# Antibody Fv edits against Rhodococcus EspC

A lone tryptophan, with aspartates a helical turn to either side, marks this site on the excreted virulence factor EspC from Rhodococcus. All structures and outcomes here are model predictions, untested by experiment.

Target: MADTIRADIDELLSLSKDFQGIAGRIGRIDTRSISVGAAEGFPGGAAVVEALAAVESASQRAVSLLADRAWSTSDTIDRVAADYENTDEYFAAGLAQAVPE

Starting Fv: VH: QVQLPESGPRLVKPSETLSLTCSVSGESISKPFRKWTWIRQHPGKGLEWIGNISHSEFAPYSPSLKTRLTISIDTSKNQFYLRLNSATAADTAVYYCARSALTKIDGSPQWSGMDVWGQGTTVTVSS VL: DIVMTQSPLSLPVTPGEPASISCRSSQSLVDSDGYNDLDWYLQKPGQSPQLLIYLASNRASGVPDRFSGSGSGTYFTLKISRVEAEDVGVYYCMQSLRRYHTFGQGTKVEIK

Computed backbone of the complex, before any changes:
Amino acid sequence: MADTIRADIDELLSLSKDFQGIAGRIGRIDTRSISVGAAEGFPGGAAVVEALAAVESASQRAVSLLADRAWSTSDTIDRVAADYENTDEYFAAGLAQAVPE
Amino acid sequence: QVQLPESGPRLVKPSETLSLTCSVSGESISKPFRKWTWIRQHPGKGLEWIGNISHSEFAPYSPSLKTRLTISIDTSKNQFYLRLNSATAADTAVYYCARSALTKIDGSPQWSGMDVWGQGTTVTVSS
Amino acid sequence: DIVMTQSPLSLPVTPGEPASISCRSSQSLVDSDGYNDLDWYLQKPGQSPQLLIYLASNRASGVPDRFSGSGSGTYFTLKISRVEAEDVGVYYCMQSLRRYHTFGQGTKVEIK
């Protein structure tokens, strides 16, 4: 039973690392090129450039939020893994020790 | 007791790489459920978060620095590192390392803030 | 990026009196589990920062109970019920909701 729980913890920590990788890959999606090519040659270009800059900004925020969601998932998996261990061994020394009553 | 002394050169020439080491004592850096963070403070200014690492090559870095920044970990030496390429005078600061760990709130694990800090090391970038 | 704005930036205090520092975020700091991902730090003169409060309202180990944190969403408050001379320094809030953390600009607390 204890060995099964520890094997599950290792799998959860591996899954956590995978979500950190997913967050990193999402965070590398570059939306800054949306406005560059469109500014050239359009009639009424100032209004088009301003609109595309707004789309680029909103896209950058959305990508960042998705990366944060993946990263937050890894933090949650770590909390679940620590809870399955049900021991103070993985907590920091000053944090894991009970404060005397 | 966990301690996080920072070390590295005090003077770095412009365009060179700023390299710092945080040595962890009092616990193994390979222990899970830890985050290892670099923070800096420019002269007379507030704190600036730089980035952290926890055994993933995809560690998050401050967007303003991420094109020049690498944070890495060496579990065999119980250390983690900051490398900041192409240093400029704007990188002059006191650099801190810090640790975050899980804590319990009513028996439930939750991520704490940075509960352990190094003493800080001053790096000056000038000719 | 989430911008953290502290008020006041300078807070002269008299020992024995209460003090209050506010921190506003440009976005809600409530995470998917319902916690507010906001920490408070104190940097005493000549020292490294130290954690005071995590997750908006939880005191770190060893922090006196005269320190308390409250707030939710975009507005947070650190209170010191009776200021002591050793409480001088610069107080920072920090958001940890996003993977890229950001500090407030700091509030300098000093004796009048």
């Amino acid at each position: 039973m204890a060995d099964t729980i520890r094997a599950d913890i290792d799998e959860l920590l591996s899954l956590s690392k995978d979500f950190q990788g997913i967050a990193g890959r999402i965070g590398r999606i570059d939306t800054r090129s949306i406005s560059v090519g469109a500014a050239e040659g359009f009639p009424g270009g100032a209004a088009v450039v301003e609109a595309l800059a707004a789309v680029e900004s909103a896209s950058q925020r959305a990508v960042s939020l998705l990366a944060d969601r993946a990263w937050s998932t890894s933090d949650t998996i770590d909390r679940v893994a620590a809870d399955y261990e049900n021991t103070d061994e993985y907590f920091a020394a000053g944090l894991a020790q009970a404060v005397p009553e | 007791q966990v301690q996080l002394p920072e070390s590295g050169p005090r003077l770095v020439k412009p365009s060179e790489t700023l390299s710092l080491t945080c040595s962890v004592s009092g616990e193994s850096i390979s222990k899970p459920f830890r985050k290892w963070t670099w923070i800096r403070q420019h002269p007379g200014k507030g704190l600036e978060w730089i980035g952290n690492i926890s055994h993933s090559e995809f560690a998050p870095y401050s967007p303003s620095l991420k094109t020049r920044l690498t944070i890495s970990i060496d579990t065999s030496k119980n250390q983690f590192y900051l490398r900041l390429n192409s240093a400029t005078a704007a990188d002059t600061a006191v650099y801190y390392c810090a640790r975050s760990a899980l804590t319990k709130i009513d028996g439930s694990p939750q991520w704490s803030g940075m509960d352990v800090w190094g003493q800080g090391t001053t790096v000056t970038v000038s000719s | 990026d989430i911008v953290m704005t502290q008020s006041p930036l300078s807070l002269p205090v008299t020992p024995g009196e209460p003090a209050s520092i506010s921190c506003r975020s440009s976005q809600s700091l409530v995470d998917s589990d319902g916690y507010n991902d906001l920490d408070w730090y104190l940097q005493k003169p000549g020292q490294s920062p130290q954690l005071l409060i995590y997750l908006a309202s939880n005191r770190a180990s060893g922090v006196p109970d005269r320190f308390s944190g409250s707030g939710s969403g975009t507005y947070f408050t650190l209170k010191i019920s009776r200021v002591e001379a050793e409480d001088v320094g610069v107080y920072y809030c920090m958001q940890s909701l996003r993977r890229y953390h950001t500090f407030g600009q700091g509030t300098k607390v000093e004796i009048k």

HC and LC mark the binder's heavy and light chains, each numbered sequentially. Residues without a chain label belong to the target. Each mutant is made from and compared with the reference, the best design so far.

1. HC R34Y + HC H55A. HC Arg34 in CDR-H1 hydrogen-bonds to the Tyr90 backbone, and HC His55 in CDR-H2 grazes Lys17. The predicted change in binding is a decrease. No reliable pose emerges, so the lost hydrogen bond is only a possible cause.

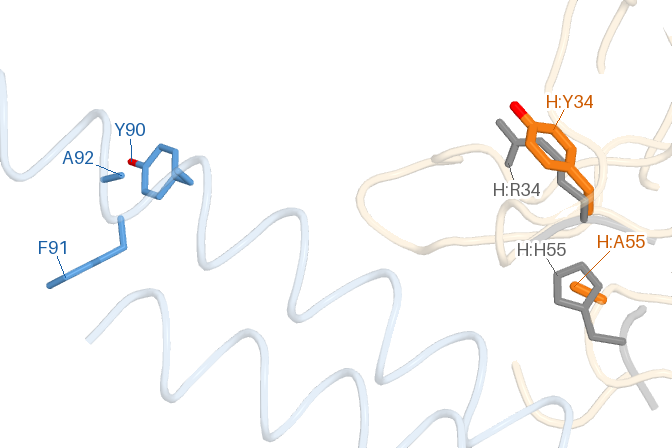
HC R34Y + HC H55A near Tyr90 and Phe91, with old side chains gray, new ones orange and target residues blue. Each close-up shows one of several predicted models, with close polar atoms joined by dashes; the text follows the consensus of the predictions, so the two can differ.

2. HC F33W + LC R98M. HC Phe33 sits against Leu13, Asp78, Ala81, Ala82 and Tyr90, while LC Arg98 in CDR-L3 salt-bridges Asp68 and hydrogen-bonds to Ser64. This mutant is predicted to bind worse. Its placement is uncertain, but the indole may be too bulky, and methionine cannot pair with a carboxylate.

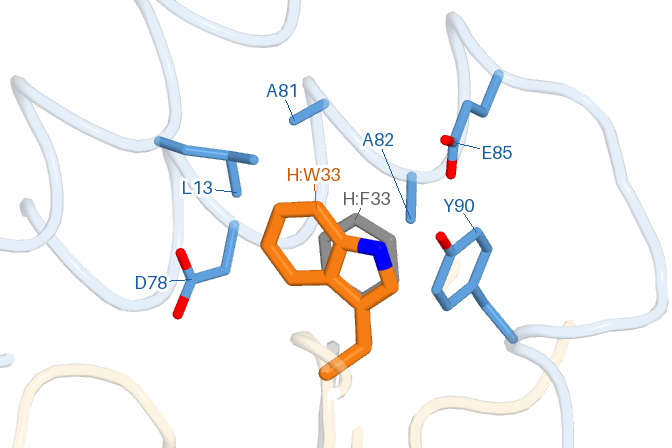
HC F33W among Leu13, Ala81, Ala82 and Tyr90.

3. HC F58D + HC T103W + HC P109N. HC Phe58 lies along Gln20, Gly21, Gly24 and Arg28. In CDR-H3, HC Thr103 brushes Phe91, and HC Pro109 contacts Ala82, Asp83 and Phe91 while its backbone bonds to Arg79. After these edits, the Fv is expected to bind more loosely. The pose is unresolved; trading a packed ring for a charge is one plausible cost.

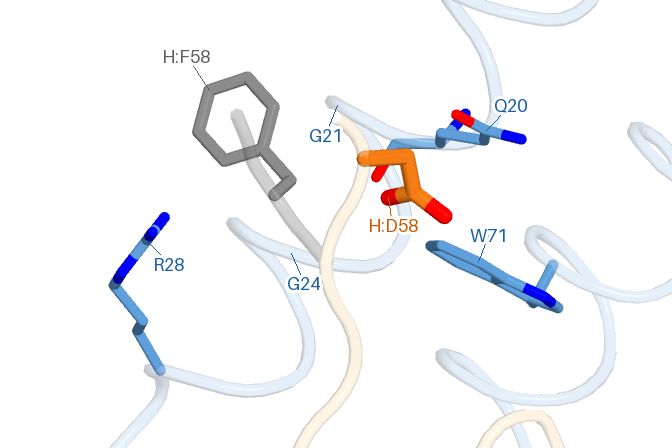
HC F58D laid onto the reference pose, beside Gln20, Gly21, Gly24 and Arg28.

4. HC S108T + HC P109S. HC Ser108 has no stable contact, and HC Pro109 meets Arg79, Ala82, Asp83 and Phe91. Predicted affinity is improved, and this mutant becomes the reference. HC Ser109 hydrogen-bonds to Asp83 through backbone and side chain, and HC Thr108 grazes it. The pose shifts, with HC Lys31 leaving Glu89 and Tyr90, and HC Pro32 leaving Tyr90. Serine probably helps by supplying donors that proline lacks, though neither edit is tested alone.

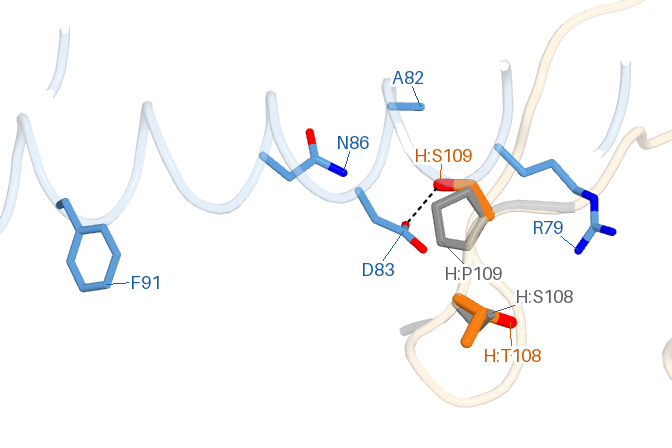
HC S108T + HC P109S beside Arg79, Ala82 and Asp83.

5. HC F33L + HC F58S + LC R98F. HC Phe33 covers the patch around Leu13 and Ala81, HC Phe58 rests on Gln20 and Gly21, and LC Arg98 pairs with Asp68. The prediction flags a large affinity loss. No dependable pose remains, perhaps because ring packing and charge pairing go at once.

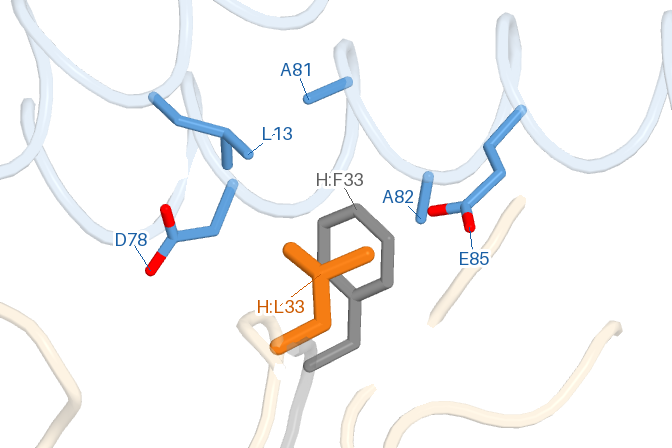
HC F33L among Leu13, Asp78, Ala81, Ala82 and Glu85.

6. HC K104S + LC D31N + LC L97R. HC Lys104 just reaches Asn86, and neither LC residue holds a steady contact. With these installed, the Fv is modelled as an equivalent binder, so the reference stands. HC Ser104 still grazes Asn86, LC Arg97 brushes Ser72, and LC Asn31 stays free. Packing gained elsewhere may offset hydrogen bonds lost at Ser16 and Gln20.

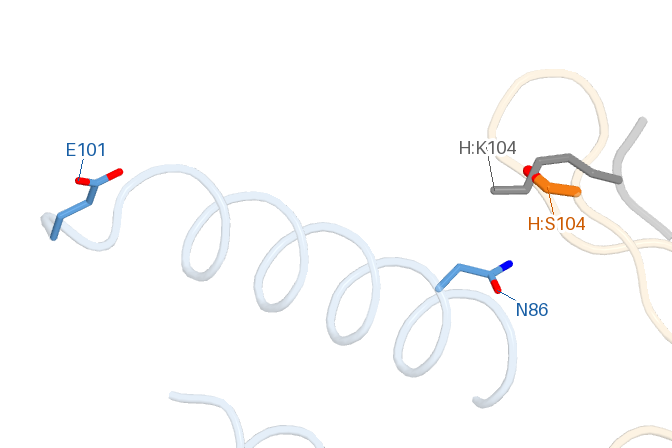
HC K104S near Asn86 and Glu101.

7. HC L102D + HC S109T + LC D33I. HC Leu102 leans on Arg79, LC Asp33 in CDR-L1 salt-bridges the same arginine, and HC Ser109 bonds to Asp83. The computed change in binding is a large decrease. The mutant cannot be placed reliably. Disrupting the grip on Arg79 is a likely cause, although threonine's extra methyl could also matter.

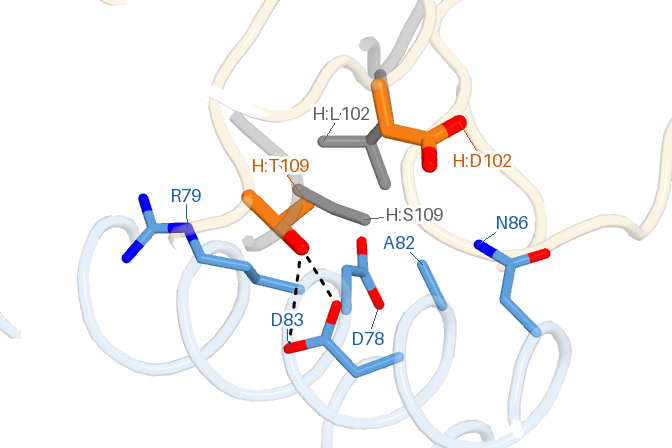
HC L102D + HC S109T around Arg79, Ala82 and Asp83.

8. HC P32R + LC L97R. Neither old residue, in CDR-H1 and CDR-L3 respectively, touches the target consistently. The mutant is predicted to bind worse. HC Arg32 salt-bridges Asp10 and Glu85 and lies against Leu13, while LC Arg97 skims Trp71 and Ser72. HC Trp111 gains a bond to Asp75, but HC Ser54 loses Gln20 and HC His55 loses Ser16. These contacts do not clearly explain the result.

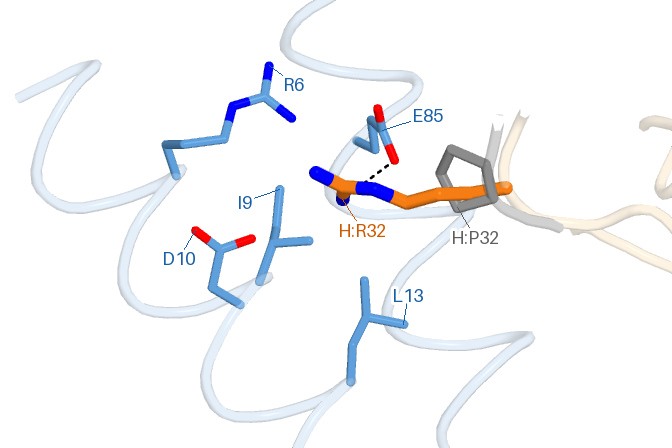
HC P32R near Asp10, Leu13 and Glu85.

9. HC H55D + HC S56L + HC W111N. HC His55 hydrogen-bonds to Ser16, Gln20 and Asp78, HC Ser56 bonds to Gln20, and both lie against Lys17. HC Trp111 grazes Asp75. After these edits, binding is expected to be looser. HC Asp55 and HC Leu56 merely brush Lys17, HC Asn111 brushes Arg79, and HC Gln110 loses its bond to Arg79. Dismantling the CDR-H2 hydrogen bonds with little in return probably contributes.

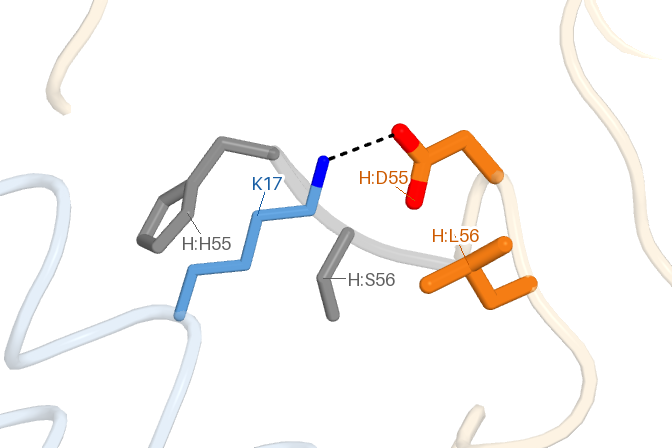
HC H55D + HC S56L near Lys17, with the old binder laid onto the new pose.

10. HC P32R + HC H55F + LC D31N. Only HC His55 has steady contacts, including its bonds to Ser16, Gln20 and Asp78. Modelled affinity is improved, and all three edits enter the reference. HC Phe55 packs against Leu13 and Asp78. HC Arg32 also meets Leu13 and pairs with Asp10, despite nearby Arg6. LC Asn31 grazes Arg79. Elsewhere, HC Trp111 bonds to Asp75 and LC Ser32 to Thr76, while HC Ser54 loses its Gln20 bond. The other edits appeared without gain in mutants 6 and 8, which hints at nonpolar packing by HC Phe55, but the combination may be needed.

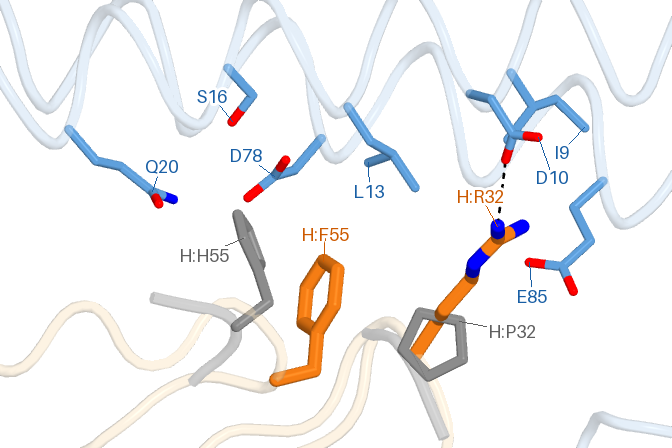
HC P32R + HC H55F around Asp10, Leu13 and Asp78.

11. HC R32I + HC F33K + LC R99I. HC Arg32 pairs with Asp10, and HC Phe33 covers Leu13, Ala81, Ala82 and Glu85. LC Arg99 salt-bridges Asp68, bonds to the Ser64 backbone and lies along Ala67 and Trp71. A large affinity loss is flagged in the prediction. No trustworthy pose results, plausibly because salt bridges vanish while a charge enters a mostly nonpolar patch.

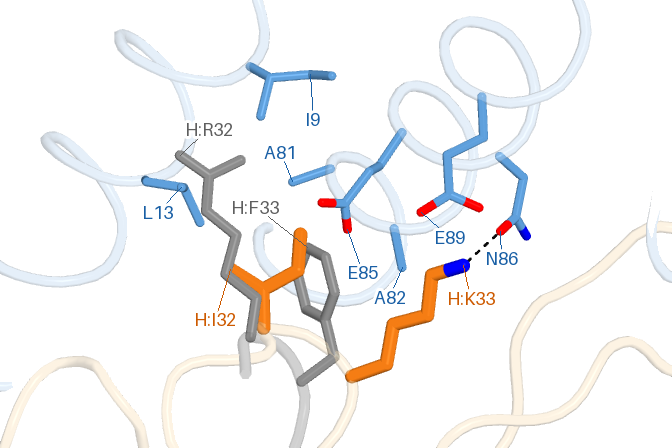
HC R32I + HC F33K near Leu13, Ala81, Ala82 and Glu85.

12. HC F33W + HC R34F + HC S109D. HC Phe33 occupies the same patch, HC Arg34 now has no lasting contact, and HC Ser109 touches Arg79 and bonds to Asp83. With these installed, the Fv is predicted to be a far inferior binder. Its geometry is uncertain, but aspartate would likely repel Asp83, and tryptophan may again crowd the patch.

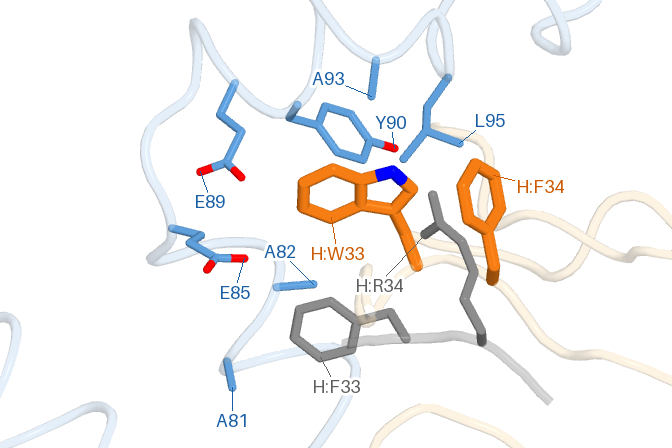
HC F33W + HC R34F near Ala81, Ala82, Glu85 and Tyr90.

13. HC T108S + HC S109H. HC Thr108 grazes Asp83, while HC Ser109 bonds to it and rests on Arg79. The predicted change in binding is a decrease. HC His109 keeps the Asp83 bonds but packs against Ala82 and Asn86 instead of Arg79, and HC Phe55 loses Asp78. Side-chain size may therefore matter alongside hydrogen bonding.

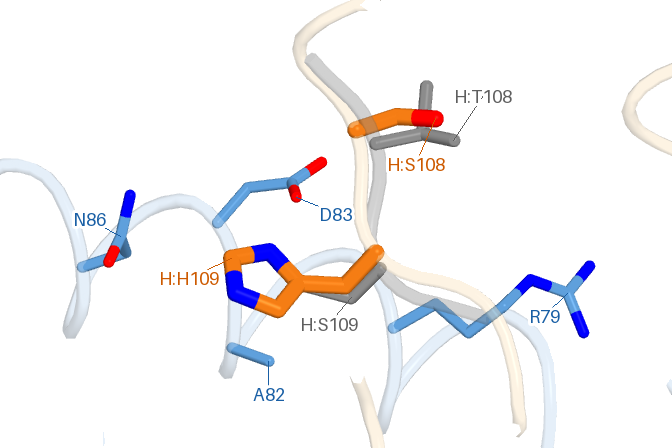
HC T108S + HC S109H beside Arg79, Ala82, Asp83 and Asn86.

14. HC R32P + HC S54Y + HC T108S + HC S109P. HC Arg32 pairs with Asp10, HC Ser54 skims Gln20, and HC Thr108 and HC Ser109 face Asp83. This mutant is computed to bind far worse. HC Pro32 retains Leu13, HC Pro109 packs on Arg79, Ala82 and Asp83, and HC Ser108 is free. HC Tyr54 bonds to Trp71, and HC Lys104 pairs with Asp83. These gains apparently cannot replace the polar contacts given up by restoring the prolines.

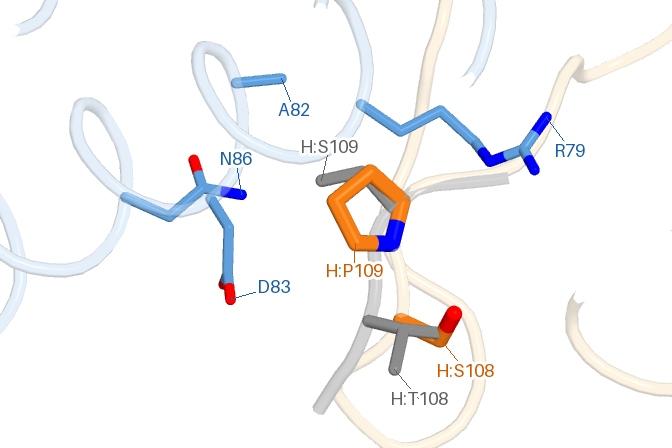
HC T108S + HC S109P beside Arg79, Ala82 and Asp83.

15. HC S54Y + HC K104S + LC L97R + LC R98Y. The first three old residues lightly touch Gln20, Asn86 and Trp71 respectively, and LC Arg98 salt-bridges Asp68. Predicted affinity is improved, making this the reference. LC Arg97 hydrogen-bonds to Ser72, and LC Tyr98 lies against Asp68 without the salt bridge. HC Tyr54 grazes Trp71, HC Ser104 grazes Asn86, and LC Asp37 comes near the like-charged Asp75. CDR-L3 may fit better with its positive charge moved along, but no edit is isolated.

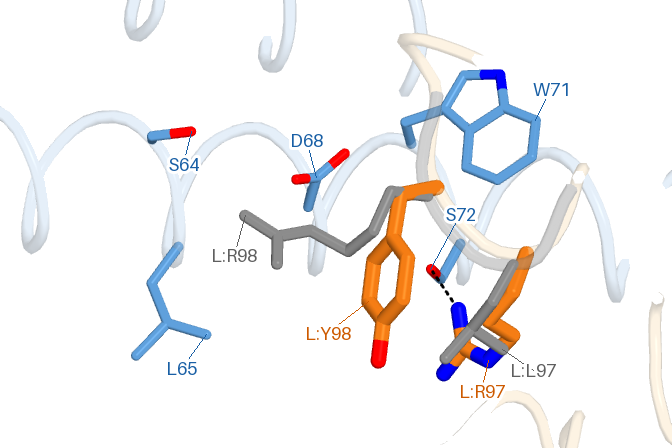
LC L97R + LC R98Y near Asp68, Trp71 and Ser72.

16. HC S112V + LC Y35F + LC Y100L. None of the old residues engages the target steadily. The prediction flags little change in affinity, and the reference stays. The new side chains also lack stable contacts, which probably explains this. HC Lys66 gains a bond to the Gly27 backbone and LC Asp37 parts from Asp75, without evident benefit.

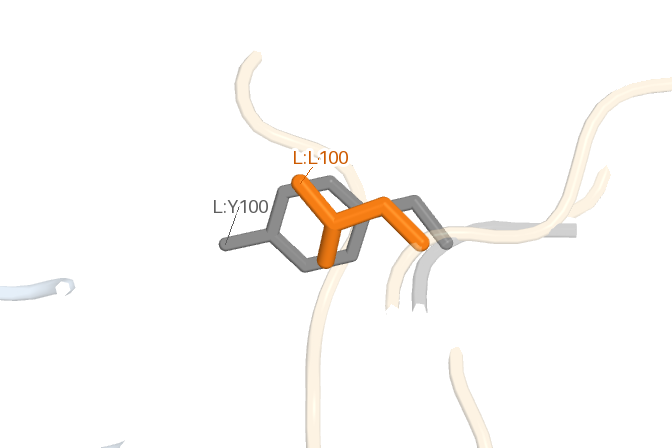
LC Y100L, with no target residue close enough to draw.

17. HC F33L + HC F58N + LC S96N. HC Phe33 covers Leu13, Ala81, Ala82 and Glu85, HC Phe58 contacts Gln20 and Trp71, and LC Ser96 skims Trp71. After these edits, the Fv is expected to bind far more loosely. No pose is well defined. As in mutant 5, removing both rings is the likeliest reason.

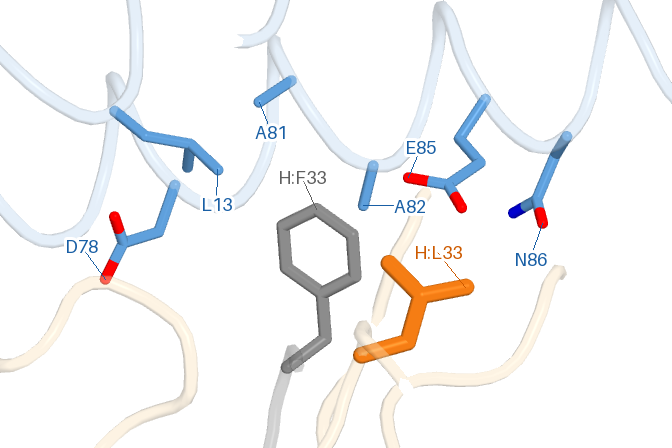
HC F33L among Leu13, Ala81, Ala82 and Glu85.

The best design is mutant 15, which carries HC P32R + HC S54Y + HC H55F + HC K104S + HC S108T + HC P109S + LC D31N + LC L97R + LC R98Y. It is predicted to bind far better than the start, with moderate confidence in the modelled interface.

Final Fv: VH: QVQLPESGPRLVKPSETLSLTCSVSGESISKRFRKWTWIRQHPGKGLEWIGNIYFSEFAPYSPSLKTRLTISIDTSKNQFYLRLNSATAADTAVYYCARSALTSIDGTSQWSGMDVWGQGTTVTVSS VL: DIVMTQSPLSLPVTPGEPASISCRSSQSLVNSDGYNDLDWYLQKPGQSPQLLIYLASNRASGVPDRFSGSGSGTYFTLKISRVEAEDVGVYYCMQSRYRYHTFGQGTKVEIK

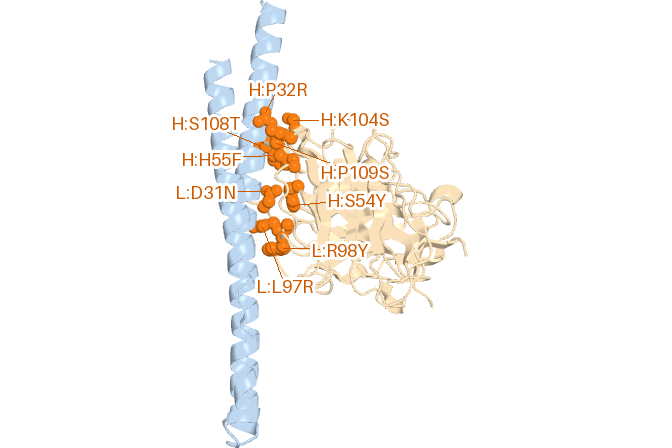
The final complex, with the target pale blue, the binder pale orange and side chains that differ from the start as orange spheres.

The predictions favor phenylalanine at HC 33 and HC 55, around Leu13, and at HC 58, against Gln20 and Trp71. They favor a small, neutral hydrogen-bond donor, serine, at HC 109 facing Asp83. Arg79 is held by packing from HC Leu102 and charge pairing from LC Asp33. Arginines meet the acidic patches, with HC Arg32 at Asp10 and Glu85 and LC Arg99 at Asp68, while LC 98 can be tyrosine alongside LC Arg97, which bonds to Ser72. HC Ser56, HC Trp111 and LC Ser32 add hydrogen bonds to Gln20, Asp75 and Thr76 respectively.

The predictions disfavor mutants that replace HC Phe33, HC Phe58 or HC Ser109, strip the partners of Arg79, remove LC Arg99, or put aspartate at HC 55 near Asp78. Every mutant combines edits, so these preferences are inferences, and a new salt bridge does not by itself guarantee better predicted binding.